# Mutating a nanobody against a Bacillota protein

Target sequence: MKICVSSTGNSIEGSVDGRFGRCRYFCIIDDASGEVSVVENRGCLSPGGAGVAAAQQVVDEGIDCLITGNLGPNAMEILNAAGVKTYSAPGLGIGKAVDMLKSGQLEQITSPVSHHFGMRHGGGGQG

Starting nanobody (VHH) sequence: EVQLVESGGGLVQAGGSLRLSCVASGINVRSNALAWYRQPPGNERDWVATIFLELTLYADSVKGRFTVSRDNAKNTLYLQMNSLEPEDTATYYCWDFDNKIWGQGTLVTVSS

Modelled complex:
Amino acid sequence: MKICVSSTGNSIEGSVDGRFGRCRYFCIIDDASGEVSVVENRGCLSPGGAGVAAAQQVVDEGIDCLITGNLGPNAMEILNAAGVKTYSAPGLGIGKAVDMLKSGQLEQITSPVSHHFGMRHGGGGQG
Amino acid sequence: EVQLVESGGGLVQAGGSLRLSCVASGINVRSNALAWYRQPPGNERDWVATIFLELTLYADSVKGRFTVSRDNAKNTLYLQMNSLEPEDTATYYCWDFDNKIWGQGTLVTVSS
């Protein structure tokens, strides 16, 4: 199982970044092979569509599970279409978040940050 | 200039325990993704355990018996091996995912 974590920084900080599209790094952990890598999020510098670009990068890495915070509707659509399961753990240590995922203790993200009912009032959210 | 030096291997009876050390230089064990691998005689190198920040991962064959850890002050990675079995006989290597460097290895022989 390949697990991707949106990270607030390099390995020294070790925290889940709640900003999916604007995080600087993705930590990729393969829990079957024990491989660990850190890659830059190519979308974080995009003037628009950072969430879409980040979601495409996650899909291209062959990720099974994503640990992050908030997802915009377009990013979530791309991730869902690719079969990527998404989970929320903003601010947690990366290792704790992965342990909680593997023990079934993380909440799956089922809705994007945008509200679908009635009025289209969005709070600020990632796209 | 990155170096990883394993030690602590030897002969041990089945059911016994052994602790391996991997002393690192040129990196910080606190922040790098590090692993133990082992190569049984005549076989391919197999993954054993990974440590990255507070994350630890284990191969199924060693889960509950082996513990990976580190001492940041000594810049050393450890593998505590308990309840050893003859199939644990191998040369054990430490690996740095960030720099892609292997140690020289330390031989563990588990006799029945």

The target is a dinitrogenase iron-molybdenum cofactor biosynthesis domain-containing protein from Bacillota, or possibly one domain of it. The site spans a strand region (Ile29 to Val36, including a loop), a helix (Ile94 to Lys102) and the Ser11 to Glu13 loop. The starting binder meets it mostly through CDR2, helped by CDR1, CDR3 and framework Trp47.

All structures and outcomes here come from computation, with no affinities measured. Numbering is sequential along each chain, without an antibody scheme. Mutations are always in the binder, and each trial is compared with the parent, the best design so far.

1. True or false: Leu53Phe with Leu57Asp strengthens binding. Both are in CDR2, where Leu53 grazes target Ile12 and Gly14, and Leu57 rests against target Asp31 and Lys102. Prediction: false; binding gets much weaker. No reliable pose emerges. A carboxylate beside target Asp31 may be repelled, though the bulkier Phe53 could also contribute.

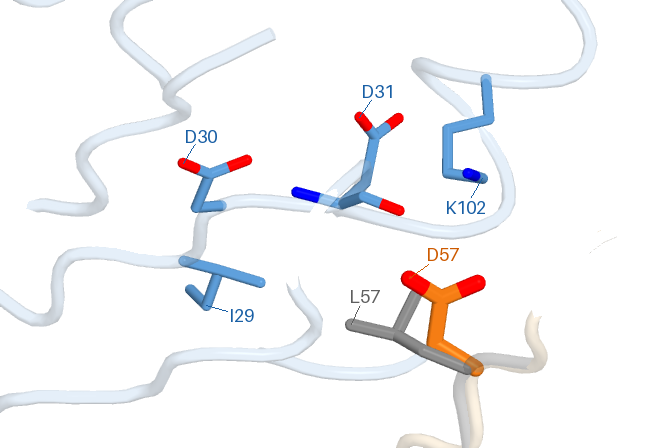
Leu57Asp overlaid on the parent's pose near target Asp31 and Lys102, with the old side chain gray, the new one orange and target residues blue. Only one of the repeated predictions is pictured each time, with dashes for its possible hydrogen bonds; only those that persist from model to model count as bonds in the text.

2. What happens to binding with Thr50Ser and Phe97Asn? Thr50 in CDR2 touches target Gly34 and hydrogen-bonds to its backbone, while Phe97 in CDR3 lies against target Glu35. Prediction: it likely drops sharply. The binder has no dependable placement. Serine keeps the hydroxyl but loses a methyl and asparagine gives up the ring, so both may reduce packing along the strand.

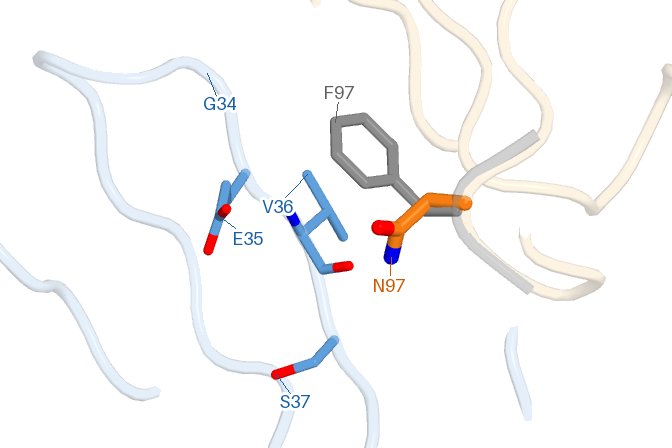
Phe97Asn overlaid on the parent's pose, with target Gly34 to Ser37.

3. Would you expect Leu57Lys with Phe97Pro to destabilise the complex? Leu57 contacts target Asp31 and Lys102, and Phe97 contacts target Glu35. Prediction: yes, it is likely much less stable. The binder docks differently, with Lys57 brushing target Leu45 and Pro97 against target Pro47. Replacing two nonpolar contacts may leave too little to hold the original arrangement.

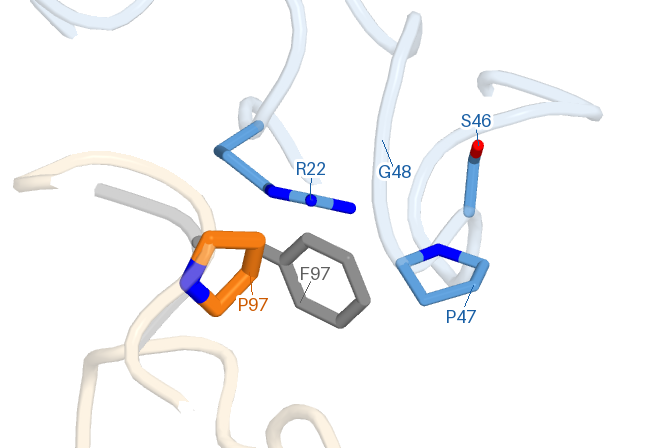
Phe97Pro near target Ser46 and Pro47, with the parent overlaid on the new pose.

4. True or false: Ser31Asp with Leu55Ile strengthens binding. Ser31 in CDR1 skims target Ser11 and Ile12; Leu55 in CDR2 nestles against target Ile29, Gly95 and Val98. Prediction: false; binding weakens greatly. No convincing complex forms. Isoleucine branches closer to the backbone and may fit that patch poorly, while Asp31 brings negative charge toward the loop carrying target Glu13.

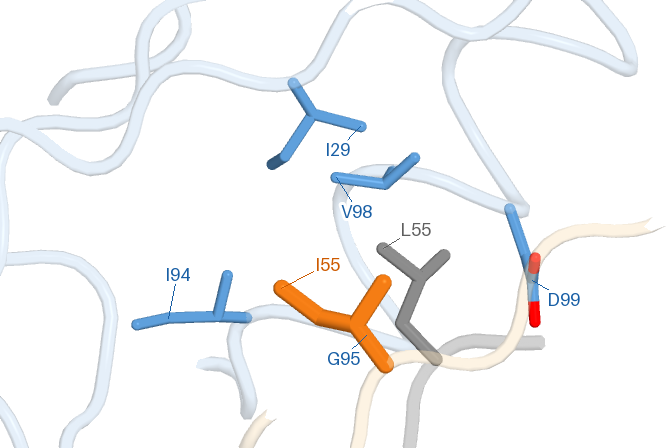
Leu55Ile with target Ile29, Gly95 and Val98.

5. What happens to binding with Ser31Phe and Ala33Pro? In CDR1, Ser31 lightly touches target Ser11 and Ile12, and Ala33 meets target Val36. Prediction: it likely goes down. Phe31 gains packing against target Ile12 and Pro33 keeps the Val36 contact, so the contacts don't explain the decline. Proline might strain the binder's backbone.

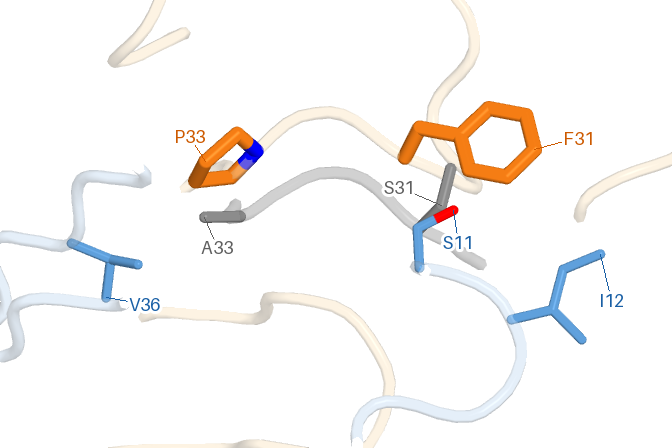
Ser31Phe and Ala33Pro with target Ser11, Ile12 and Val36.

6. Would you expect Phe52Ile with Leu53Ser to destabilise the complex? Phe52 in CDR2 lies against target Ser11, Cys27 and Val36, while Leu53 grazes target Ile12 and Gly14. Prediction: no, it is likely stabilised, and this variant becomes the parent. The pose shifts, bringing Ile52 against target Ile12, Ile29 and Gly95, with Ser53 just reaching Gly95. Binder Ala33 trades target Val36 for Ile12, and Leu55 adds target Asp99. The smaller pair may let CDR2 settle better, despite binder Asp98 now approaching the like-charged target Glu13.

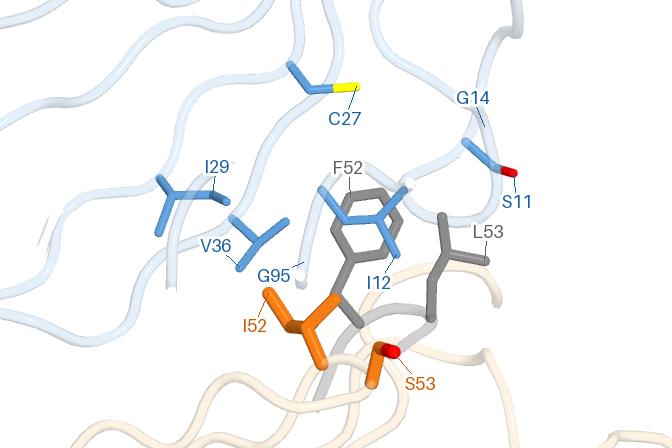
Phe52Ile and Leu53Ser with target Ile12, Ile29, Val36 and Gly95.

7. True or false: Ser31Leu with Thr50Ser strengthens binding. Ser31 now sits against target Glu13, and Thr50 still hydrogen-bonds to the target's Gly34 backbone. Prediction: false; binding is far weaker. The pose becomes uncertain. Leucine may crowd the loop, and serine's second appearance in a poor variant suggests a hydroxyl alone is insufficient at position 50.

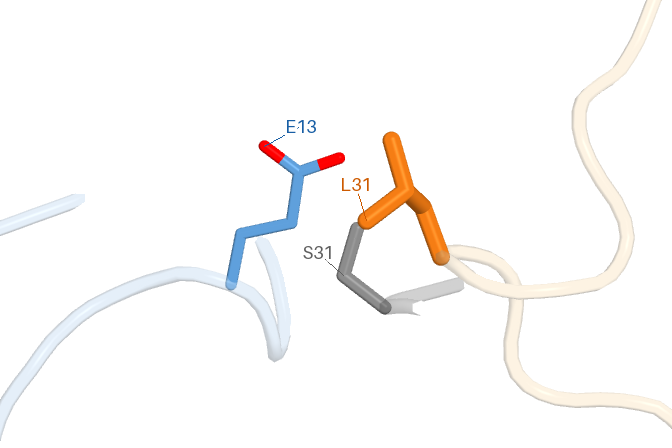
Ser31Leu beside target Glu13.

8. What happens to binding with Leu57Trp and Phe97Tyr? Leu57 touches target Asp31 and Lys102; Phe97 now covers target Glu35 and Val36. Prediction: it likely falls steeply. No trustworthy pose remains. Tryptophan may be too bulky, or tyrosine's hydroxyl may be awkward to accommodate against the strand.

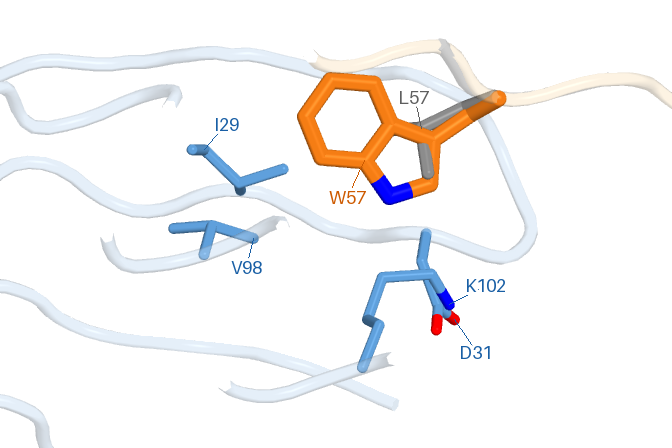
Leu57Trp overlaid on the parent's pose, with target Ile29, Asp31, Val98 and Lys102.

9. Would you expect Thr50Ala with Ser53Ala to destabilise the complex? Thr50 bonds to the target's Gly34 backbone, and Ser53 only brushes target Gly95. Prediction: yes, probably severely. The binder finds no clear placement. Alanine lacks both threonine's hydroxyl and its branched shape, making position 50 the likelier cause, though Ser53 loses a hydroxyl too.

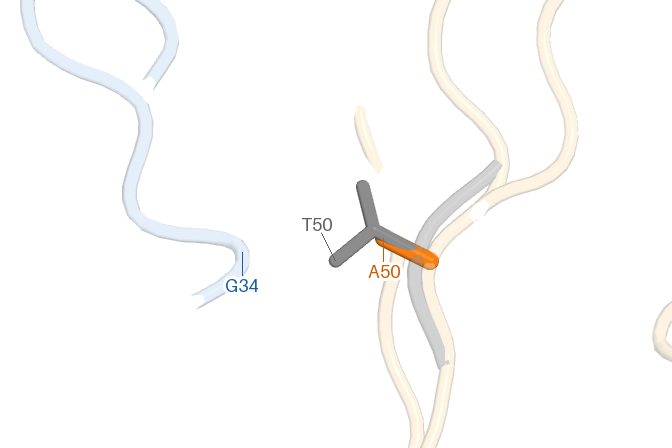
Thr50Ala overlaid on the parent's pose beside target Gly34.

10. True or false: Glu54Asp with Leu57Lys strengthens binding. Glu54 in CDR2 skims target Lys96 and Asp99, while Leu57 meets target Asp31 and Lys102. Prediction: false; binding gets much weaker. The docking is unreliable. Asp54 has a shorter reach, and Lys57 could be repelled by target Lys102. With aspartate also faring badly at 57, an uncharged side chain seems to suit these oppositely charged neighbours.

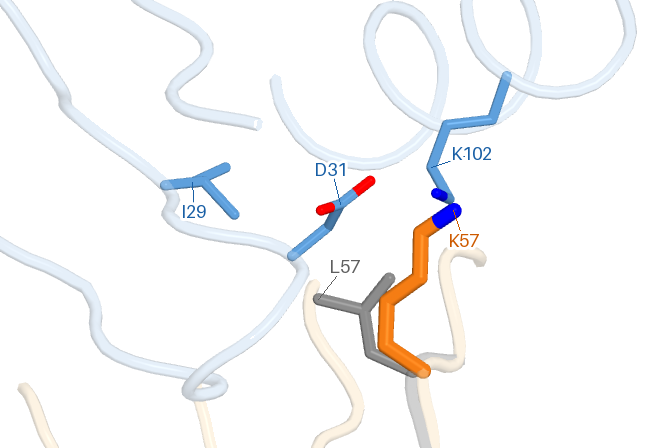
Leu57Lys overlaid on the parent's pose, with target Ile29, Asp31 and Lys102.

11. What happens to binding with Ser31Arg and Phe97Arg? Ser31 contacts target Glu13, and Phe97 contacts target Glu35 and Val36. Prediction: it likely goes down a long way. Although each arginine could in principle pair with a glutamate, no credible pose appears. Shape and nonpolar packing may matter more here than complementary charge.

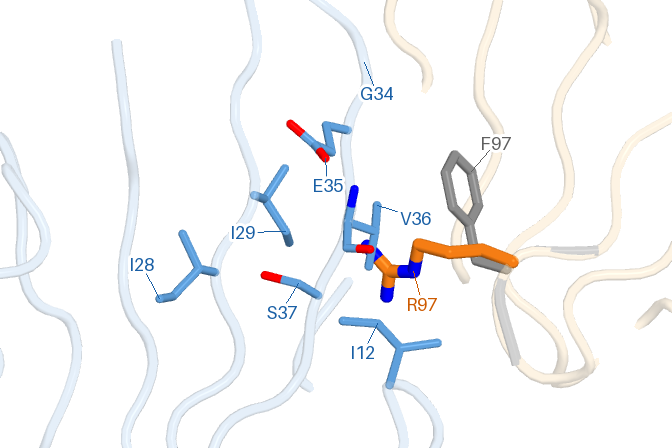
Phe97Arg overlaid on the parent's pose, with target Glu35, Val36 and their neighbours.

12. Would you expect Ser31Met with Leu55Ile to destabilise the complex? Ser31 touches target Glu13; Leu55 lies along the target helix at Gly95, Val98 and Asp99. Prediction: yes, it is likely greatly destabilised. Again the pose is unresolved. Methionine may be too long and isoleucine the wrong shape, but both Leu55Ile trials also alter position 31, so the effects can't be separated.

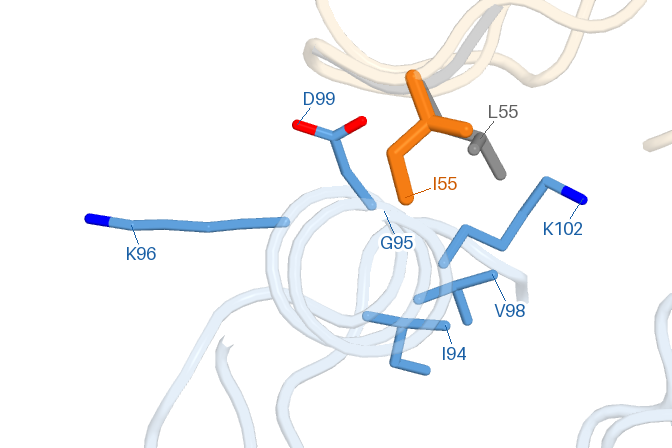
Leu55Ile overlaid on the parent's pose, with target Gly95, Val98 and Asp99.

13. True or false: Ser31Ala with Ile52Leu strengthens binding. Ser31 rests on target Glu13, and Ile52 on target Ile12, Ile29 and Gly95. Prediction: true, binding improves, giving a new parent. Ala31 keeps the Glu13 contact, and Leu52 keeps Ile12 and Gly95. Binder Ala33 regains target Val36, and binder Asp98 no longer sits close to target Glu13. Better packing and less repulsion could explain the gain, which belongs to the pair.

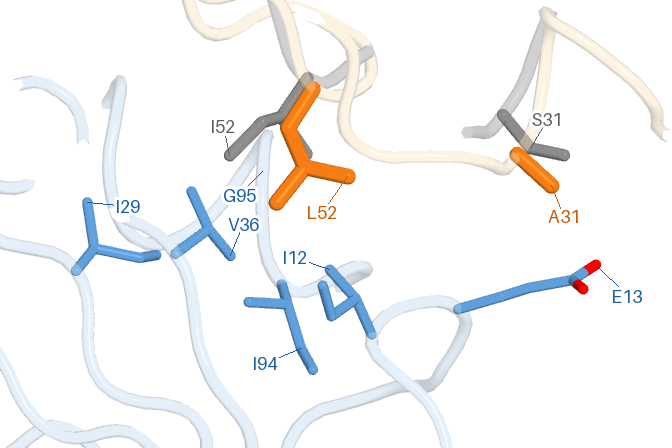
Ile52Leu and Ser31Ala with target Ile12, Glu13, Ile29 and Gly95.

14. What happens to binding with Ser53Gly and Asp98Gly? Ser53 grazes target Gly95, while Asp98 in CDR3 touches target Ile12 and hydrogen-bonds to its backbone. Prediction: it likely declines. Neither glycine keeps a consistent target contact. The lost hydrogen bond is a plausible cause, as is added loop flexibility.

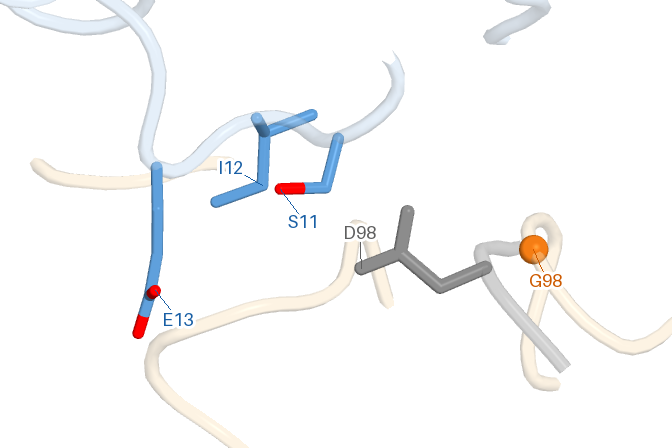
Asp98Gly beside target Ser11, Ile12 and Glu13.

15. Would you expect Leu52Tyr with Leu57Glu to destabilise the complex? Leu52 contacts target Ile12 and Gly95, and Leu57 contacts target Asp31 and Lys102. Prediction: yes, likely by a wide margin. The binder adopts another pose, with Tyr52 against target Leu92 and Lys96, and Glu57 touching target Gly91 and hydrogen-bonding to target Ser15. A ring at 52 and a charge at 57 probably fit the parent's arrangement poorly.

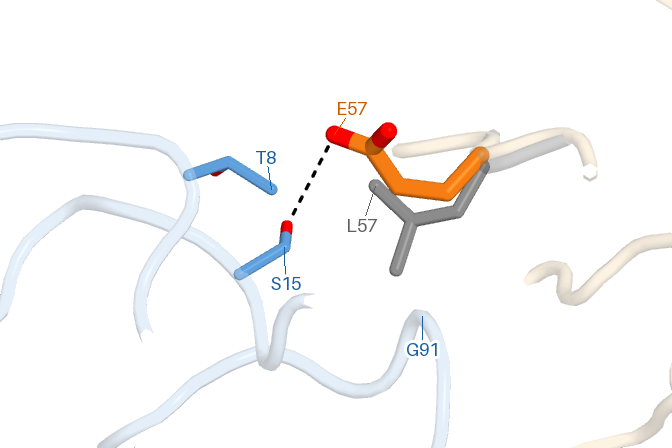
Leu57Glu near target Thr8, Ser15 and Gly91, with the parent overlaid on the new pose.

16. True or false: Asn32His with Leu55Val strengthens binding. Asn32 in CDR1 has no persistent target contact; Leu55 meets target Ile29, Gly95, Val98 and Asp99. Prediction: false; binding is much weaker. His32 brushes target Ile12, Val55 keeps the helix but loses Ile29, and binder Leu52 swaps target Gly95 for Ile29. Valine, branched near the backbone like isoleucine, may lack leucine's reach, though His32 could share responsibility.

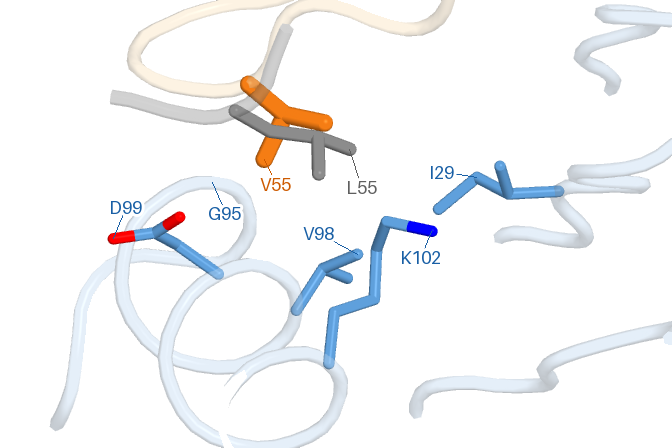
Leu55Val with target Ile29, Gly95, Val98 and Asp99.

The best design comes from trial 13 and differs from the start by Ser31Ala, Phe52Leu and Leu53Ser. It is predicted to bind far better than the start, with a confidently modelled interface.

Final sequence: EVQLVESGGGLVQAGGSLRLSCVASGINVRANALAWYRQPPGNERDWVATILSELTLYADSVKGRFTVSRDNAKNTLYLQMNSLEPEDTATYYCWDFDNKIWGQGTLVTVSS

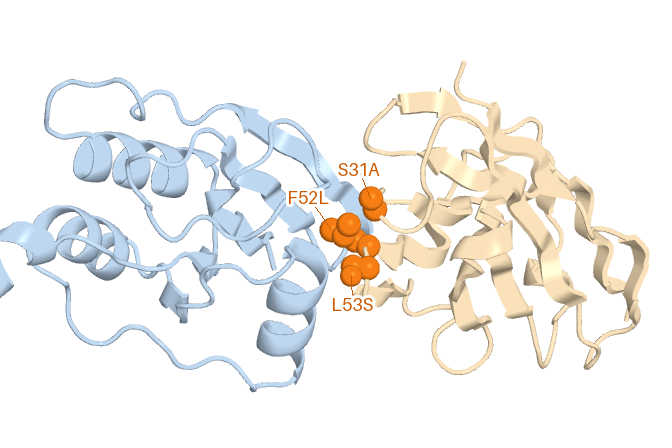
The final complex, with the target pale blue, the binder pale orange and side chains that differ from the start as orange spheres.

So what does this target want? The predictions favor medium-sized aliphatic side chains in CDR2: Leu52 against target Ile12 and Gly95, Leu55 between target Ile29 and the helix, and Leu57 against target Asp31 and Lys102. Binder Thr50 and Asp98 supply hydrogen bonds to the target backbone at Gly34 and Ile12. Phe97 covers target Glu35 and Val36, Trp47 covers target Ala32 to Gly34, and Glu54 meets target Lys96. Small residues complete the fit: Ala31 beside target Glu13, Ala33 against target Ile12 and Val36, and serine at 53.

The predictions argue against charge or extra bulk at 31 and 57, rings at 52, isoleucine or valine at 55, and replacing Thr50, Phe97 or Asp98. Since every trial pairs two mutations, these preferences are inferences, firmest where several variants agree.